The binder covers a mostly helical surface of a TPR repeat protein from Cuniculiplasma, where hydrophobic side chains lie among charged ones beside an acidic loop.

Target sequence: MGFLSLRRNRTKSAVVNLESENDRIEPYMVKVLEKDHEKRTMNYEKNSSLAYEYVSSSLILAEVYAKIGKMDDARKLLDSSKNEIDKIESVEKRNTMETLYGKVEKRIH

The starting design is a 71-residue minibinder that meets this surface with helices 1 and 3: VRSLLERALMSDNPREALAEVRSAYRRTRRALREARRSGSPAARRLRRIARNYTVMMAFLQGQVEDEERAQ

All structures and binding effects here are computed predictions, not laboratory measurements. Every swap is in the binder, and each variant is compared with the parent, the best design so far.

Q: What happens when arginine 69 is swapped to isoleucine in helix 3?

A: The variant ranks lower. Arg69 forms a salt bridge with target Glu53, despite lying near the like-charged target Arg40. Losing that bridge may be the cost, but the variant cannot be placed reliably.

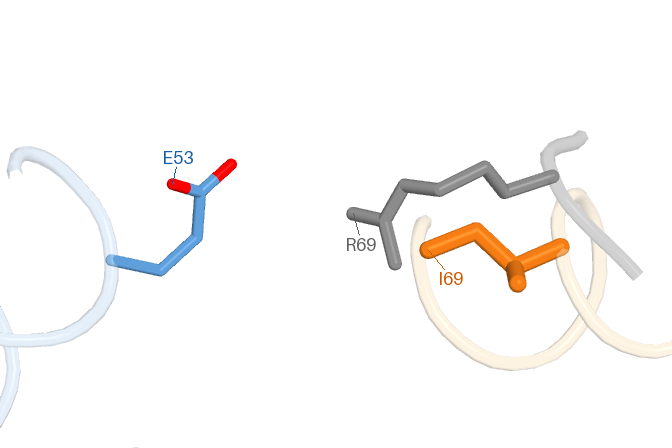
Arginine 69 to isoleucine near target Glu53, with the old side chain gray, the new one orange and the target blue. The close-ups each come from a single predicted structure, whose polar contacts are dashed; a bond that most other predictions lack is treated as absent in the text.

Q: How does asparagine 52 to aspartate, in helix 3, fare?

A: It is predicted to destabilize the complex greatly. Asn52 hydrogen bonds to the backbone of target Asn22 and Arg24 and rests against target Met29. The new pose is uncertain, but aspartate lacks the amide's hydrogen bond donor and brings negative charge toward an acidic loop, both plausible penalties.

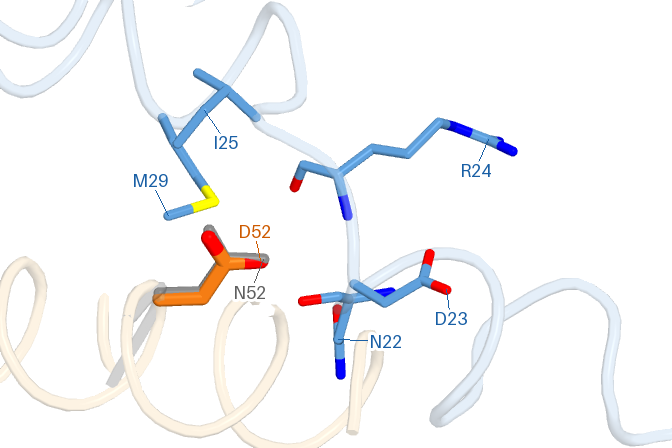
Asparagine 52 to aspartate, overlaid on the parent's pose beside target Asn22, Arg24 and Met29.

Q: What about its neighbor, arginine 51 to glutamate?

A: This variant ranks far higher and becomes the parent. Arg51 sits near another positive charge, target Lys67, whereas Glu51 forms salt bridges with target Lys67 and Arg107. Relief from repulsion probably outweighs the loss of two hydrogen bonds to the target loop's backbone.

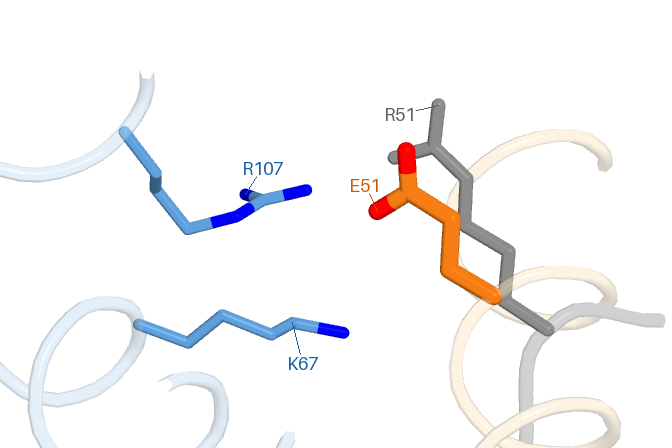
Arginine 51 to glutamate, with target Lys67 and Arg107.

Q: In helix 1, what does leucine 9 to glutamate do?

A: Strong destabilization is predicted. Leu9 lies against target Tyr28, Met29 and Val32. Glu9 keeps the valine contact and hydrogen bonds to the tyrosine, but the binder shifts and its Arg45 loses contacts with the target loop. This hydrophobic patch probably accommodates a charge poorly.

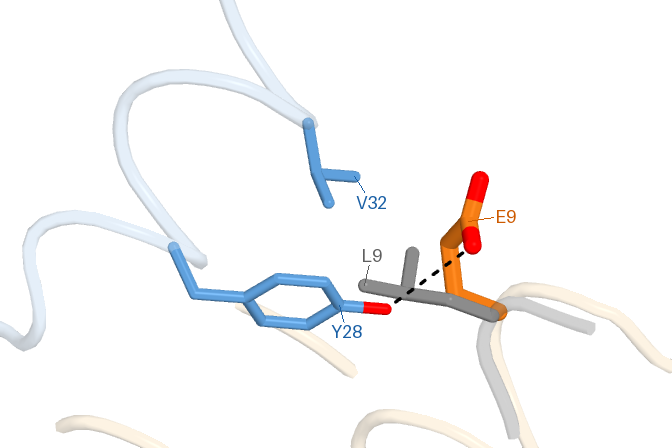
Leucine 9 to glutamate near target Tyr28 and Val32, with the parent overlaid on the new pose.

Q: How do glutamate 6 to tryptophan in helix 1 and tyrosine 53 to glutamine in helix 3 fare together?

A: The pair ranks lower. Trp6 touches target Tyr28, as Glu6 does. Tyr53 packs against and hydrogen bonds to target Glu21, while Gln53 finds no lasting partner. That loss could explain the result, though neither swap is tested alone.

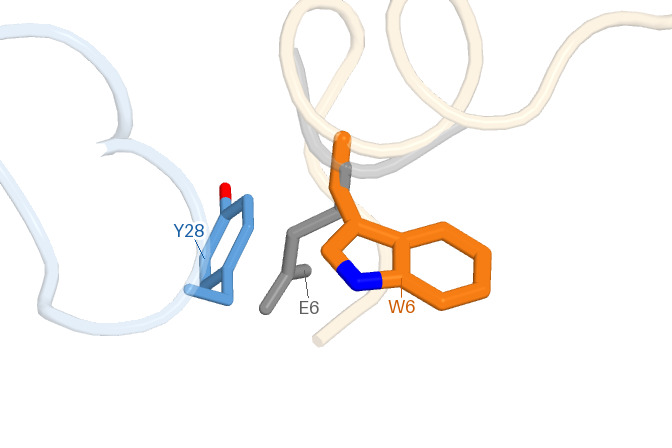
Glutamate 6 to tryptophan, beside target Tyr28.

Q: What follows from methionine 56 to phenylalanine in helix 3?

A: The swap is predicted to stabilize the complex greatly, and it is carried forward. Met56 only grazes target Met29, but Phe56 settles against both Met29 and Leu33 of the target. The broad, rigid ring likely covers this hydrophobic surface better. Binder Gly62 also gains a backbone hydrogen bond to target Arg40, although binder Leu9 loses packing.

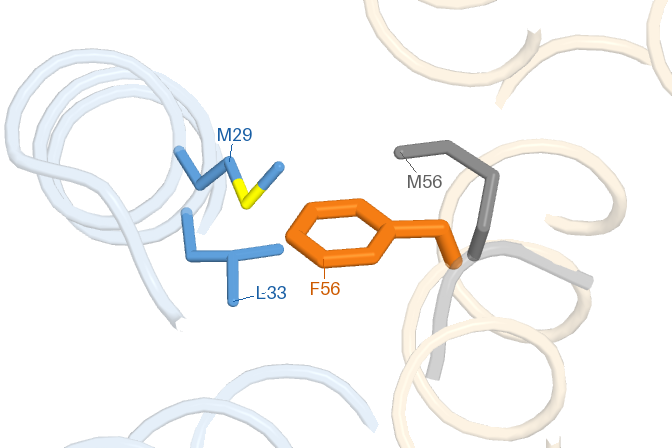
Methionine 56 to phenylalanine, with target Met29 and Leu33.

Q: What about alanine 58 to leucine plus aspartate 66 to isoleucine, further along helix 3?

A: The variant ranks lower. Leu58 contacts target Ile60, which alanine already reaches. Ile66 leans on target Arg40 but gives up aspartate's salt bridges to target Lys39 and Arg40. The lost charge pairing is a plausible cause, but the two effects cannot be separated.

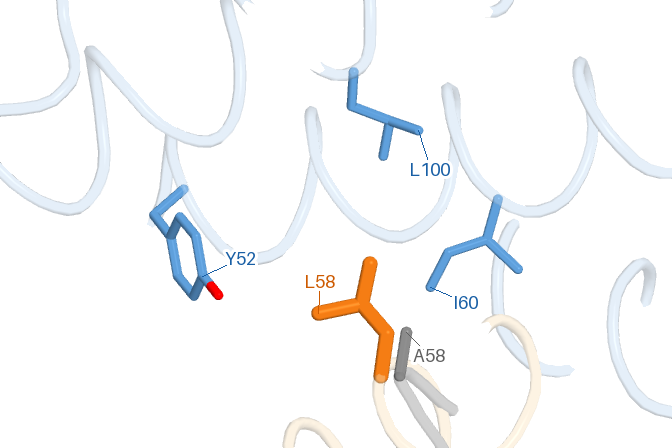
Alanine 58 to leucine, with target Tyr52, Ile60 and Leu100.

Q: How does glutamate 6 to glutamine compare?

A: It ranks about level with the parent, which stays. Gln6 still rests on target Tyr28 and adds a backbone hydrogen bond to it, so the negative charge seems dispensable.

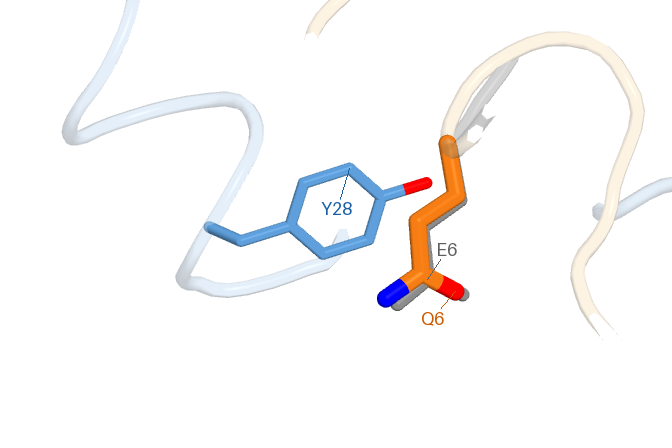
Glutamate 6 to glutamine, beside target Tyr28.

Q: And glutamate 6 to arginine?

A: The ranking is essentially unchanged, and the parent remains. Arg6 keeps the packing against target Tyr28, adds a backbone hydrogen bond there and forms a salt bridge with target Glu26. These extra contacts bring no evident benefit, perhaps because water competes for them.

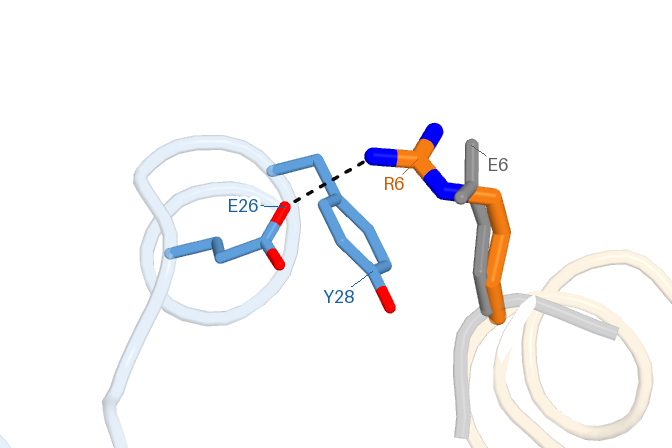
Glutamate 6 to arginine, with target Glu26 and Tyr28.

Q: What does glutamate 51 to serine do?

A: Predicted stability is about the same, so Glu51 stays. Serine replaces both salt bridges with a hydrogen bond to target Lys67, while nearby packing rearranges. This suggests that the earlier gain here owes more to removing arginine than to forming salt bridges.

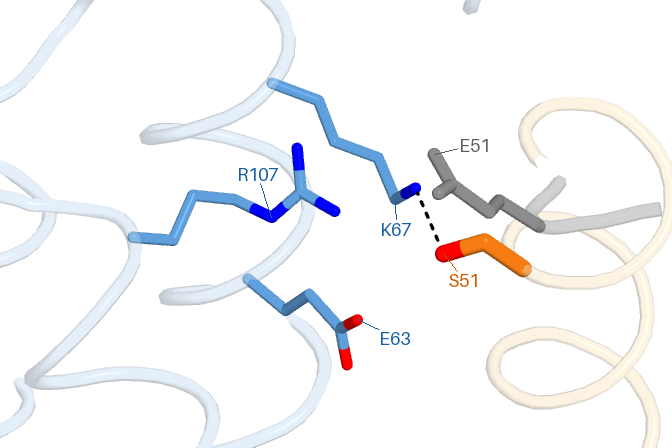
Glutamate 51 to serine, with target Glu63, Lys67 and Arg107.

Q: What happens with glutamate 51 to phenylalanine and valine 55 to aspartate, one helical turn apart?

A: The variant ranks far lower, and its placement is unreliable. Phenylalanine cannot pair with target Lys67 and Arg107 as glutamate does, and aspartate would put a charge where Val55 meets the hydrophobic target Val64. Either or both could be responsible.

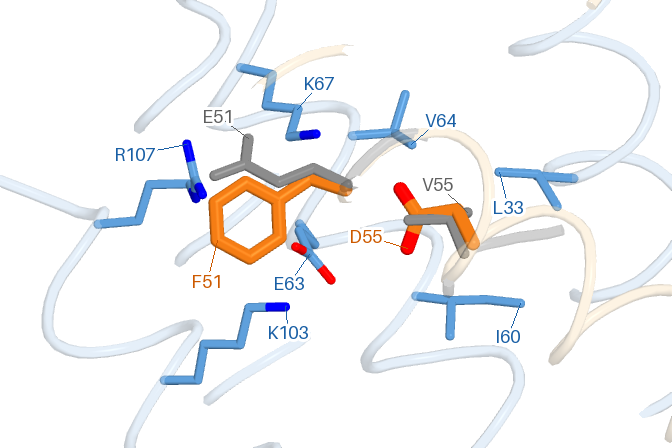
Glutamate 51 to phenylalanine and valine 55 to aspartate, overlaid on the parent's pose near target Val64, Lys67 and Arg107.

Q: How do arginine 45 to glutamine and isoleucine 49 to methionine, early in helix 3, fare?

A: They leave the ranking much as it is and are not kept. Gln45 loses arginine's salt bridge to target Asp23 and its hydrogen bonds to the target backbone, but touches target Leu18 and Asp23. Met49 keeps isoleucine's contact with target Asp23 but not with target Glu21. New contacts from binder helix 1 may compensate.

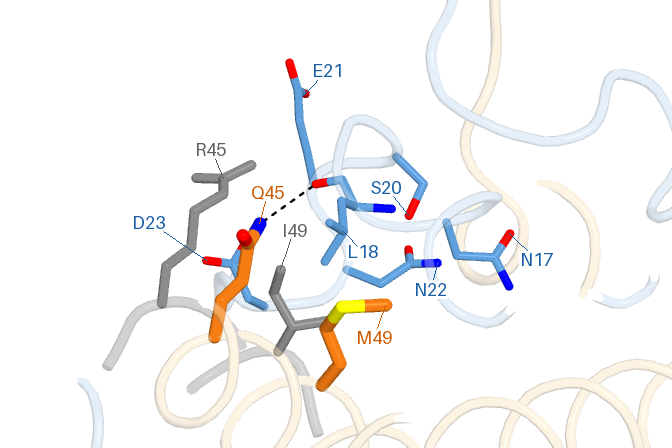
Arginine 45 to glutamine and isoleucine 49 to methionine, near target Leu18, Glu21 and Asp23.

Q: What about leucine 5 to phenylalanine in helix 1, with glutamate 51 to aspartate?

A: Together they are predicted to destabilize the complex. Phe5 meets target Met29 as leucine does, the shorter Asp51 bridges only to target Arg107, and binder Phe56 loses target Leu33. Since serine is tolerated at 51, the missing bridge alone is a doubtful explanation, and disturbed packing may contribute.

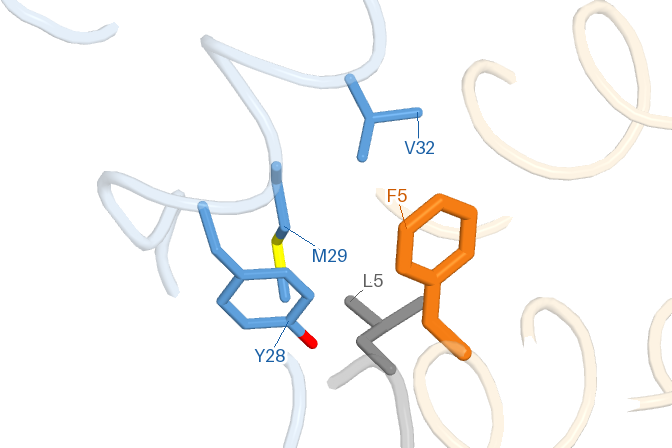
Leucine 5 to phenylalanine, with target Tyr28, Met29 and Val32.

Q: What comes of leucine 9 to threonine with valine 55 to isoleucine?

A: This variant ranks higher and becomes the parent. Leu9 by now only brushes target Tyr28 and Met29, whereas Thr9 sits against target Val32. Val55 contacts target Val64, and the larger Ile55 also reaches target Glu63 and Lys67. A closer fit at either site could account for the gain.

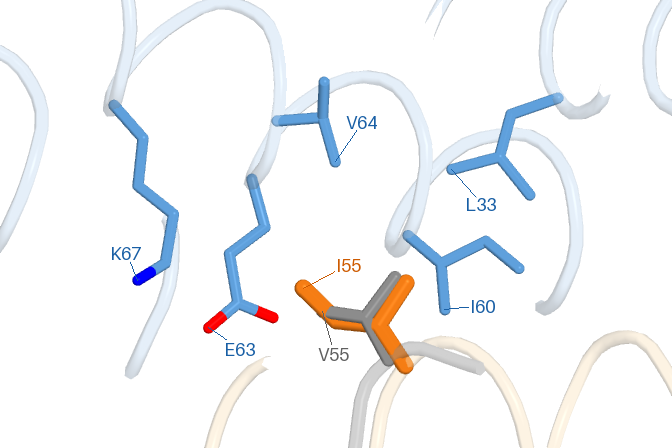
Valine 55 to isoleucine, near target Glu63, Val64 and Lys67.

Q: How do phenylalanine 59 to isoleucine and arginine 69 to glutamine, both in helix 3, compare?

A: They are predicted to destabilize the complex greatly. Phe59 spans target Val32, Leu33 and Asp36, and the smaller Ile59 misses the valine. Gln69 loses the salt bridge to target Glu53, while binder Glu51 and Ile55 also shed contacts. Both swaps may share the cost.

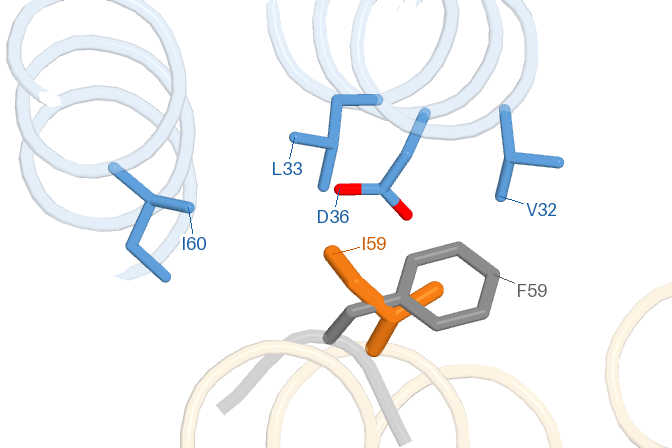
Phenylalanine 59 to isoleucine, near target Val32, Leu33 and Asp36.

Q: What do leucine 5 to valine and phenylalanine 56 to glutamine do?

A: The variant ranks lower. The binder shifts, and position 5 trades a backbone hydrogen bond to target Glu21 for packing against target Glu21 and Asn22. Gln56 keeps target Met29 but loses target Leu33. This fits a preference for the ring at 56, though the pairing leaves the cause open.

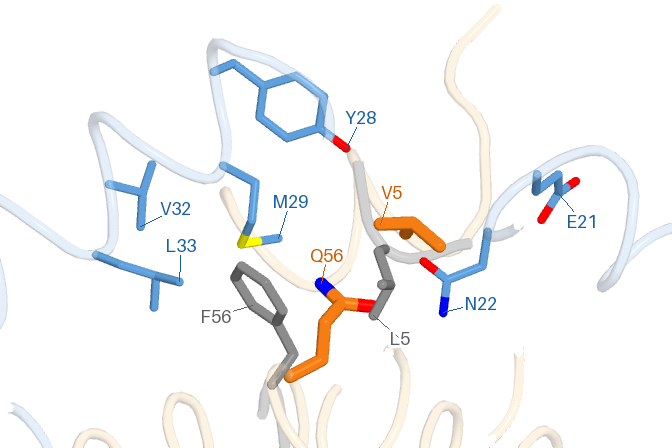
Leucine 5 to valine and phenylalanine 56 to glutamine, near target Glu21, Asn22, Met29 and Leu33.

The best design overall carries leucine 9 to threonine, arginine 51 to glutamate, valine 55 to isoleucine and methionine 56 to phenylalanine. It ranks far higher than the start, and its interface is confidently predicted.

Final sequence: VRSLLERATMSDNPREALAEVRSAYRRTRRALREARRSGSPAARRLRRIAENYTIFMAFLQGQVEDEERAQ

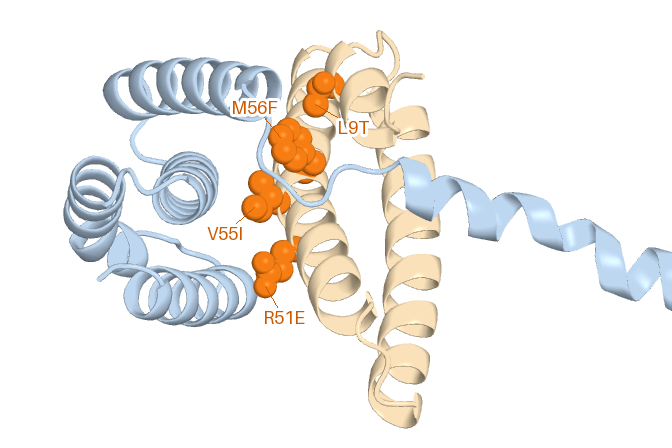
The final complex, with the target pale blue, the binder pale orange and the changed side chains as orange spheres.

The predictions favor a binder whose helix 3 carries the interface. That means phenylalanines at 56 and 59 over target Met29, Val32 and Leu33, and a hydrophobic side chain at 55 against target Val64, with isoleucine favored when paired with threonine at 9. Around this center, they favor asparagine at 52 for the target loop's backbone, and glutamate or serine at 51 facing target Lys67. Arginine at 69 and probably aspartate at 66 are worth keeping for their salt bridges, while binder position 6 accepts acidic, amide or basic side chains.

The things to avoid in the binder are arginine at 51, a negative charge at 9 or 52 and possibly 55, and, on the weaker evidence of paired swaps, removal of the aromatic rings at 53 and 59.